Biochemist: The target is a BrnT family toxin from Actinomycetes, and the binder is a nanobody, each numbered sequentially along its chain.

Target: MELKWTDKNEAHIARHGVSPAEVEQALSGRPLVFLHGREHTIIAQGTTYAGRYLTIVLTESIDGSFYVVTARDMTLRELKTFRKKKQ

Starting design: QWQLVESGGGLVQAGGSLRLSCTASGFTVSKHNTGWYRQTAGNEREWVAFIASRGNTLYADSVKGRFTISRDNAKNTVYLQMNSLKPEDTAVYYCAAMPFGGGDYDGDSSIYWGQGTPVTVSS

How does it sit?

Structural biologist: Binder W47, F50, L58 and M98 cover a hydrophobic patch around target F34. CDR2 hydrogen-bonds to target E60, and the CDR3 backbone pairs with target H36. All structures and binding effects here are computed, not measured.

Biochemist: Take F to Y at position 50, T to S at 57, G to L at 102 and G to Y at 103. F50 rests on target F34, I42 and F66; the others only graze the target. Does this variant retain, exceed or fall short of the starting design's binding?

Structural biologist: It is predicted to fall short, so the start remains the parent sequence. No reliable pose emerges. A buried hydroxyl at 50 or lost glycine flexibility could be responsible.

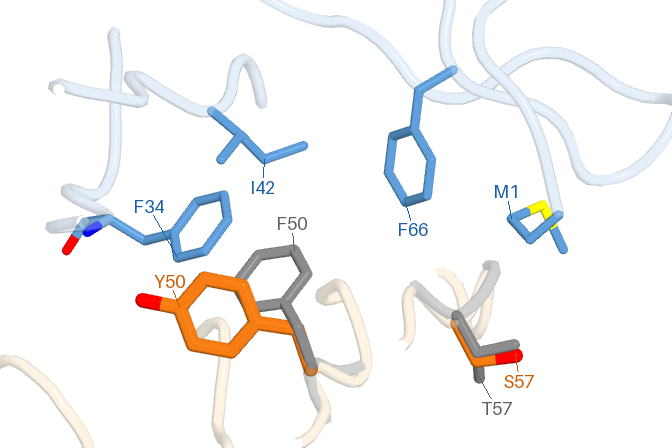
F to Y at 50 and T to S at 57 are overlaid on the earlier pose, with old side chains gray, new ones orange, and target M1, F34, I42 and F66 blue. Here and below, any dashes link polar atoms that lie close in one sampled model; the text counts only contacts that most of the models share.

Biochemist: Binder S53 skims target H36, H40 and E60. Is S to I at position 53 better, worse or the same?

Structural biologist: Better in the predictions, making this the parent sequence. I53 lies against both histidines and its backbone hydrogen-bonds to E60, while binder E44 gains contact with target K86. Isoleucine probably fills space that serine leaves open.

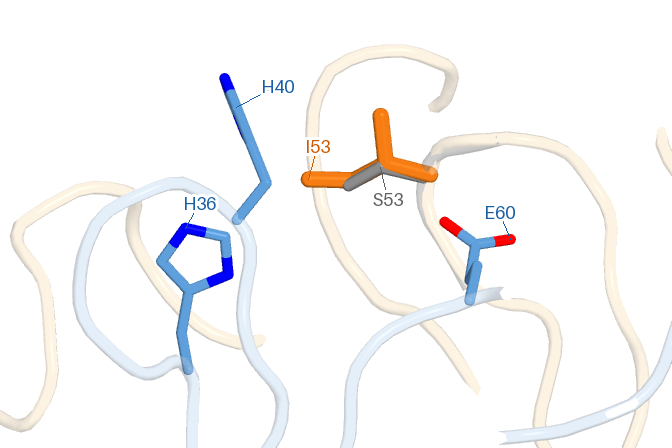
S to I at 53 appears beside target H36, H40 and E60.

Biochemist: Consider N to I at position 33, N to K at 56 and P to Q at 99. N33 hydrogen-bonds to target H36, which P99 brushes; N56 bonds into the target's E60–S65 turn. Is affinity gained or lost?

Structural biologist: Predicted affinity falls sharply, and no dependable pose remains. Lysine may fit that turn poorly, although any of these substitutions could contribute.

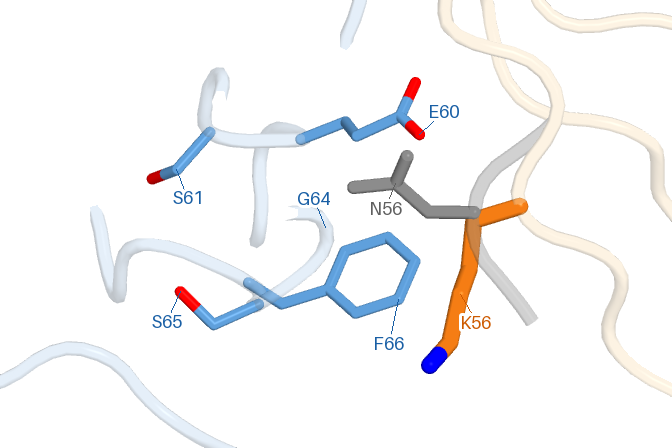
N to K at 56 is shown with target E60, S61, G64, S65 and F66.

Biochemist: Binder D106 has no steady partner. How does D to Y at position 106 alter recognition?

Structural biologist: Modelled recognition is essentially unchanged, so the parent sequence stands. The ring reaches target R77, apparently adding little by itself.

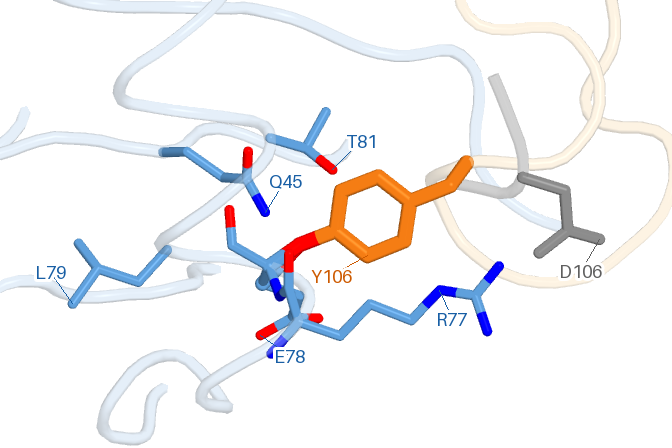
D to Y at 106 is shown with target R77, E78 and T81.

Biochemist: Combine D to Y at position 106 with P to L at 99 and F to Y at 100. P99 grazes target H36, while F100 lies against H36 and H40. Keep, cut or indifferent?

Structural biologist: Keep; computed binding improves, and all three enter the parent sequence. Y100 spans target H36, G37 and R38, while L99 and Y106 touch only lightly. Binder D104 gains a salt bridge to target R38, though binder N33 loses its hydrogen bond. CDR3 may settle better overall, but no substitution earns sole credit.

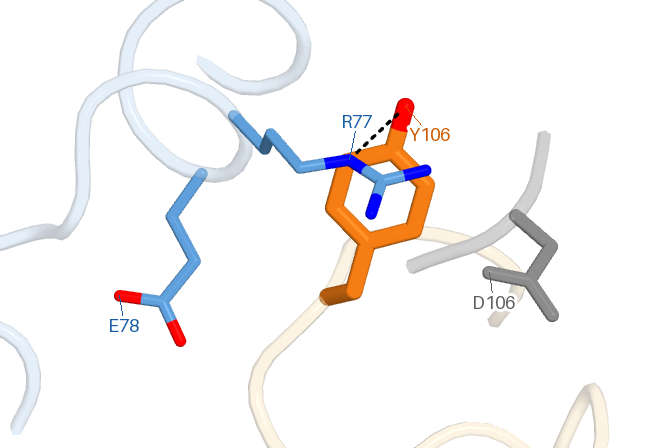
D to Y at 106 appears with target R77 and E78, the old binder overlaid on the new pose.

Biochemist: Take I to L at position 53, N to R at 56 and S to Y at 109. I53 contacts target H40, N56 holds the turn, and S109 hydrogen-bonds to target H36 and K85. Would you expect these to help?

Structural biologist: No, they are expected to hinder engagement severely. There is no trustworthy pose; bulky replacements for small hydrogen-bonding residues may be the cause.

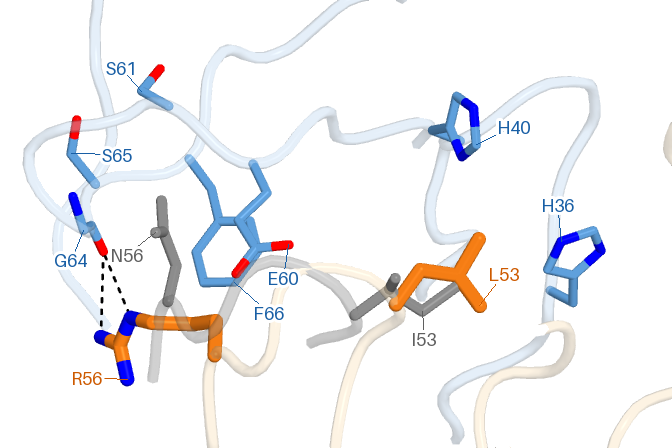
N to R at 56 and I to L at 53 appear with target H36, H40, E60 and F66.

Biochemist: Binder R54 leans on target E60 and bonds to it through its backbone. Does R to Y at position 54 retain, exceed or fall short of the parent sequence's binding?

Structural biologist: It retains predicted binding and is not adopted. Tyrosine preserves both interactions, plausibly because a backbone bond needs no particular side chain.

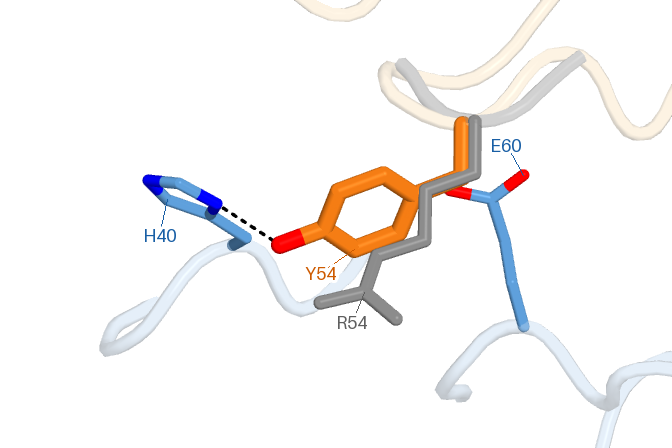
R to Y at 54 appears beside target H40 and E60.

Biochemist: Binder G101 now lacks a steady contact. Is G to S at position 101 better, worse or the same?

Structural biologist: About the same by prediction, so glycine stays. Serine finds no partner either, which probably explains the indifference.

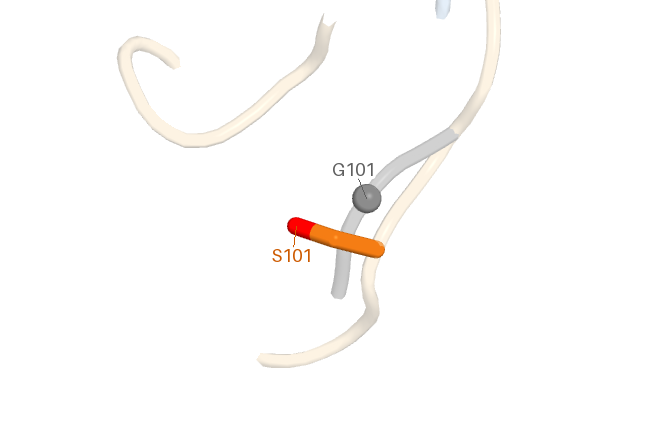
G to S at 101 is shown with no target residue close enough to draw.

Biochemist: Try K to T at position 31, T to M at 34, G to S at 101 and S to R at 110. K31 skims target H36 and S110 skims target K85; the others have no lasting contact. Does affinity rise or fall?

Structural biologist: Neither; computed affinity is about level, and the parent sequence stands. The new residues remain peripheral, and losing binder D104's salt bridge has no evident net cost.

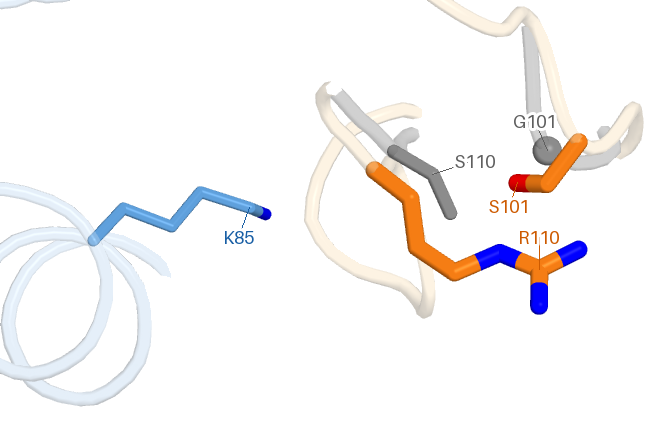
S to R at 110 and G to S at 101 appear with target K85.

Biochemist: Binder M98 nestles against target F34, L35 and H36. How does M to E at position 98 alter recognition?

Structural biologist: Modelled recognition worsens. The pose shifts, with E98 meeting target H36, R38 and the H40 backbone, while binder E46 and W47 lose their packing against target R30 and L32. A charge probably suits methionine's hydrophobic site poorly.

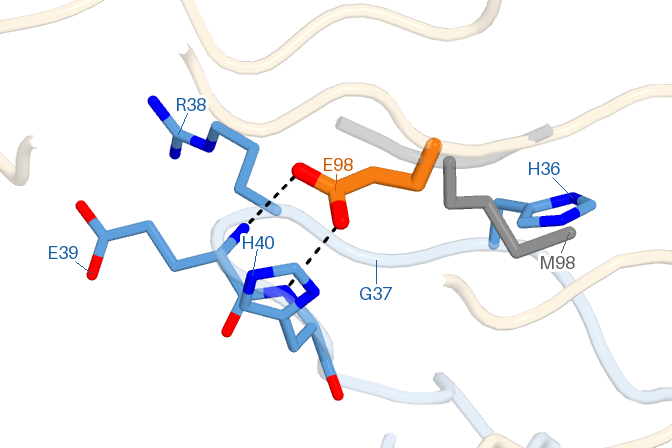
M to E at 98 appears with target H36, R38 and H40, the old binder overlaid on the new pose.

Biochemist: And M to K at position 98, replacing that same methionine: keep, cut or indifferent?

Structural biologist: Cut; predicted binding is far worse. K98 meets target H36, G37 and R38 in a shifted pose, and the same framework contacts disappear. Both charges fare poorly, suggesting a need for nonpolar packing.

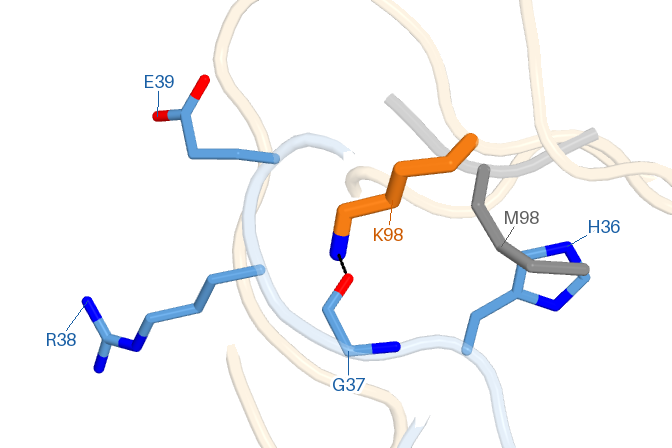
M to K at 98 appears with target H36, G37 and R38, the old binder overlaid on the new pose.

Biochemist: Consider I to L at position 53, Y to V at 100 and S to T at 109. On the target, I53 meets H40, Y100 covers H36 through R38, and S109 engages L35, H36 and K85. Should this variant help?

Structural biologist: No, it is expected to hinder engagement. L53 still reaches H40, but V100 keeps only H36 and T109 loses serine's hydrogen bonds. Those losses may outweigh the contacts gained elsewhere.

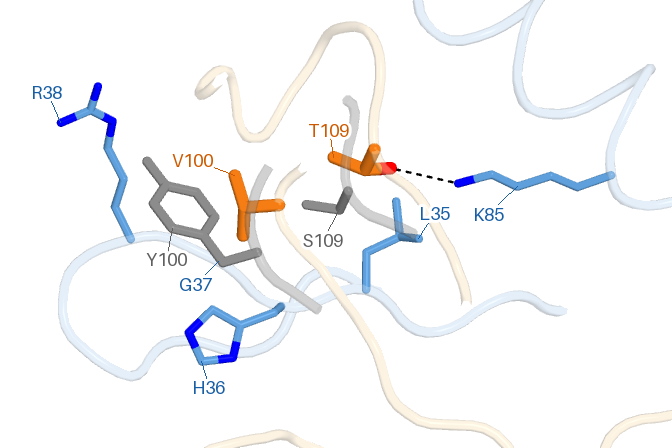
S to T at 109 and Y to V at 100 appear with target L35, H36, R38 and K85.

Biochemist: Take F to H at position 50, G to D at 55 and S to D at 109. F50 covers the hydrophobic patch, G55 bonds to target E60, and S109 to target H36 and K85. Does binding match, exceed or trail the parent sequence's?

Structural biologist: It is predicted to trail far behind, without a credible pose. Polarity over the patch or an acid beside E60 could hurt, but the effects cannot be separated.

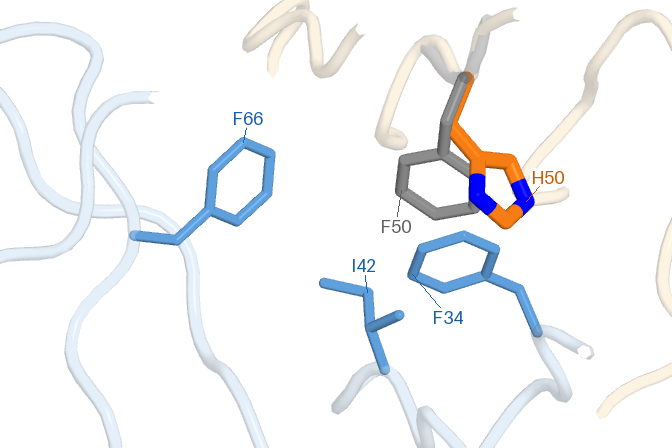
F to H at 50 is overlaid on the earlier pose beside target F34, I42 and F66.

Biochemist: Binder N56 contacts target E60 and F66 and hydrogen-bonds to the backbone of S61, G64 and S65. Is N to Y at position 56 better, worse or the same?

Structural biologist: Far worse in the predictions, with no convincing pose. This isolates position 56: its compact amide probably fits the turn in a way that tyrosine, lysine and arginine cannot.

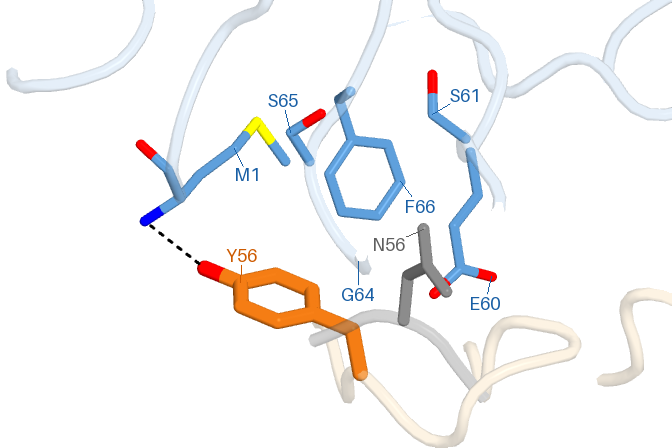
N to Y at 56 is shown with target E60, S61, G64, S65 and F66.

Biochemist: Try K to T at position 31, T to I at 34, G to S at 101 and I to H at 111. K31 grazes target H36, I111 rests on target L35, and the others lack steady partners. Is affinity gained or lost?

Structural biologist: Predicted affinity rises, and this becomes the parent sequence. H111 brushes target F34, the other new residues make no stable contact, and binder N33 now meets target I42. Some polar interactions disappear, so the contacts do not explain the gain.

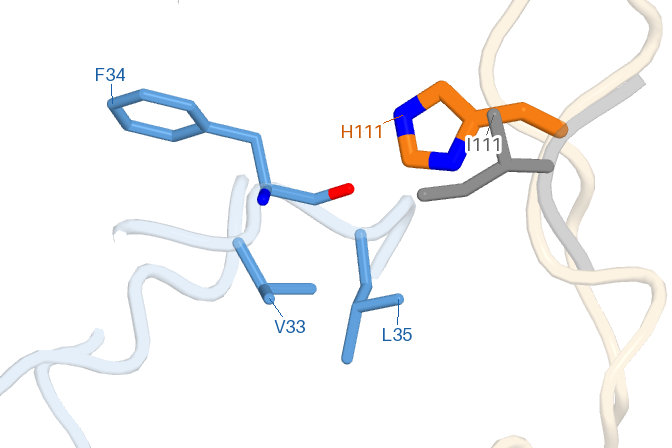
I to H at 111 appears beside target V33, F34 and L35.

Biochemist: Consider N to Y at position 33, L to P at 99, Y to F at 100 and H to I at 111. N33 contacts target I42 and Y100 target H36; L99 and H111 touch only lightly. How does recognition change?

Structural biologist: Modelled recognition worsens greatly. Y33 hydrogen-bonds to target H36, H40 and T41, and P99 pairs with the H36 backbone, while binder I53 loses target H40. Tyrosine might crowd CDR2, but the cause is unresolved.

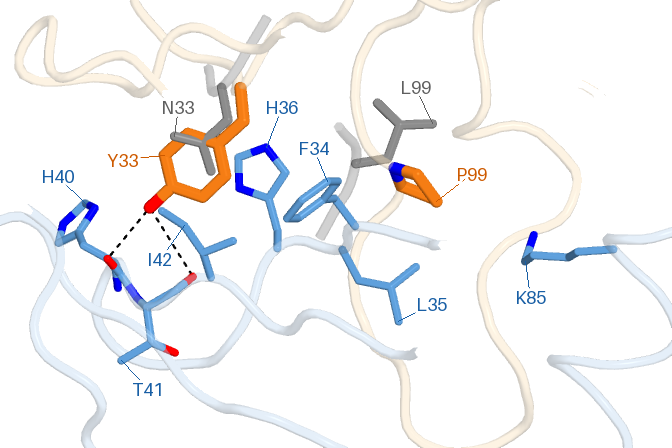
N to Y at 33 and L to P at 99 appear with target L35, H36, H40, T41 and I42.

Biochemist: Binder Y105 lies against target L35. Your call on Y to D at position 105: keep, cut or indifferent?

Structural biologist: Cut; computed binding worsens. D105 merely grazes target T81, and a short acid probably cannot replace a ring against leucine.

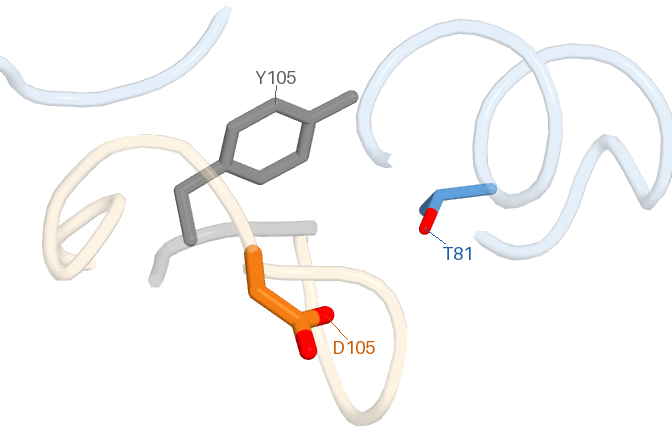
Y to D at 105 appears with target T81, the old binder overlaid on the new pose.

Biochemist: Which design is best overall?

Structural biologist: The current parent sequence, carrying T31, I34, I53, L99, Y100, S101, Y106 and H111. It is predicted to be far better than the start, with moderate confidence in its interface.

Final design: QWQLVESGGGLVQAGGSLRLSCTASGFTVSTHNIGWYRQTAGNEREWVAFIAIRGNTLYADSVKGRFTISRDNAKNTVYLQMNSLKPEDTAVYYCAAMLYSGGDYYGDSSHYWGQGTPVTVSS

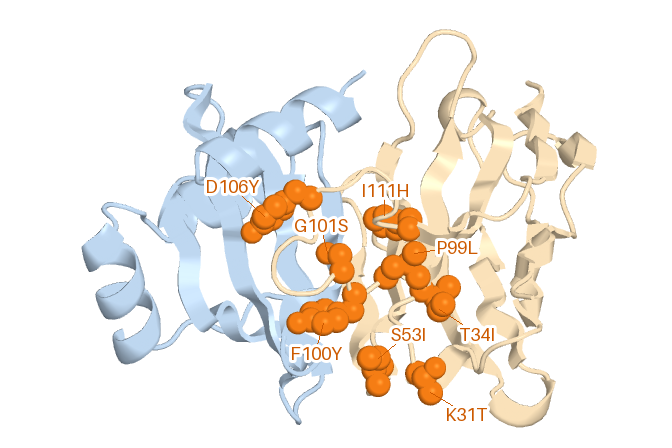
The final complex shows the target in pale blue, the binder in pale orange and the substituted side chains as orange spheres.

Biochemist: What does this target want from a binder?

Structural biologist: The predictions favor aromatic or nonpolar side chains at binder 47, 50, 58 and 98, covering target F34 and its neighbors. They favor a CDR2 backbone bonded to target E60, asparagine at 56 for the adjoining turn, and isoleucine over serine at 53 against target H40. Binder E46 supplies a salt bridge to target R30. In CDR3, tyrosines at 100 and 105 cover target H36 and L35, while Y106 meets the helix around target R77, although it is neutral alone.

They disfavor charge at binder 98, bulk at 56 and aspartate at 105. More polar rings at 50 and replacements for S109 also look risky, though that evidence comes only from combined substitutions.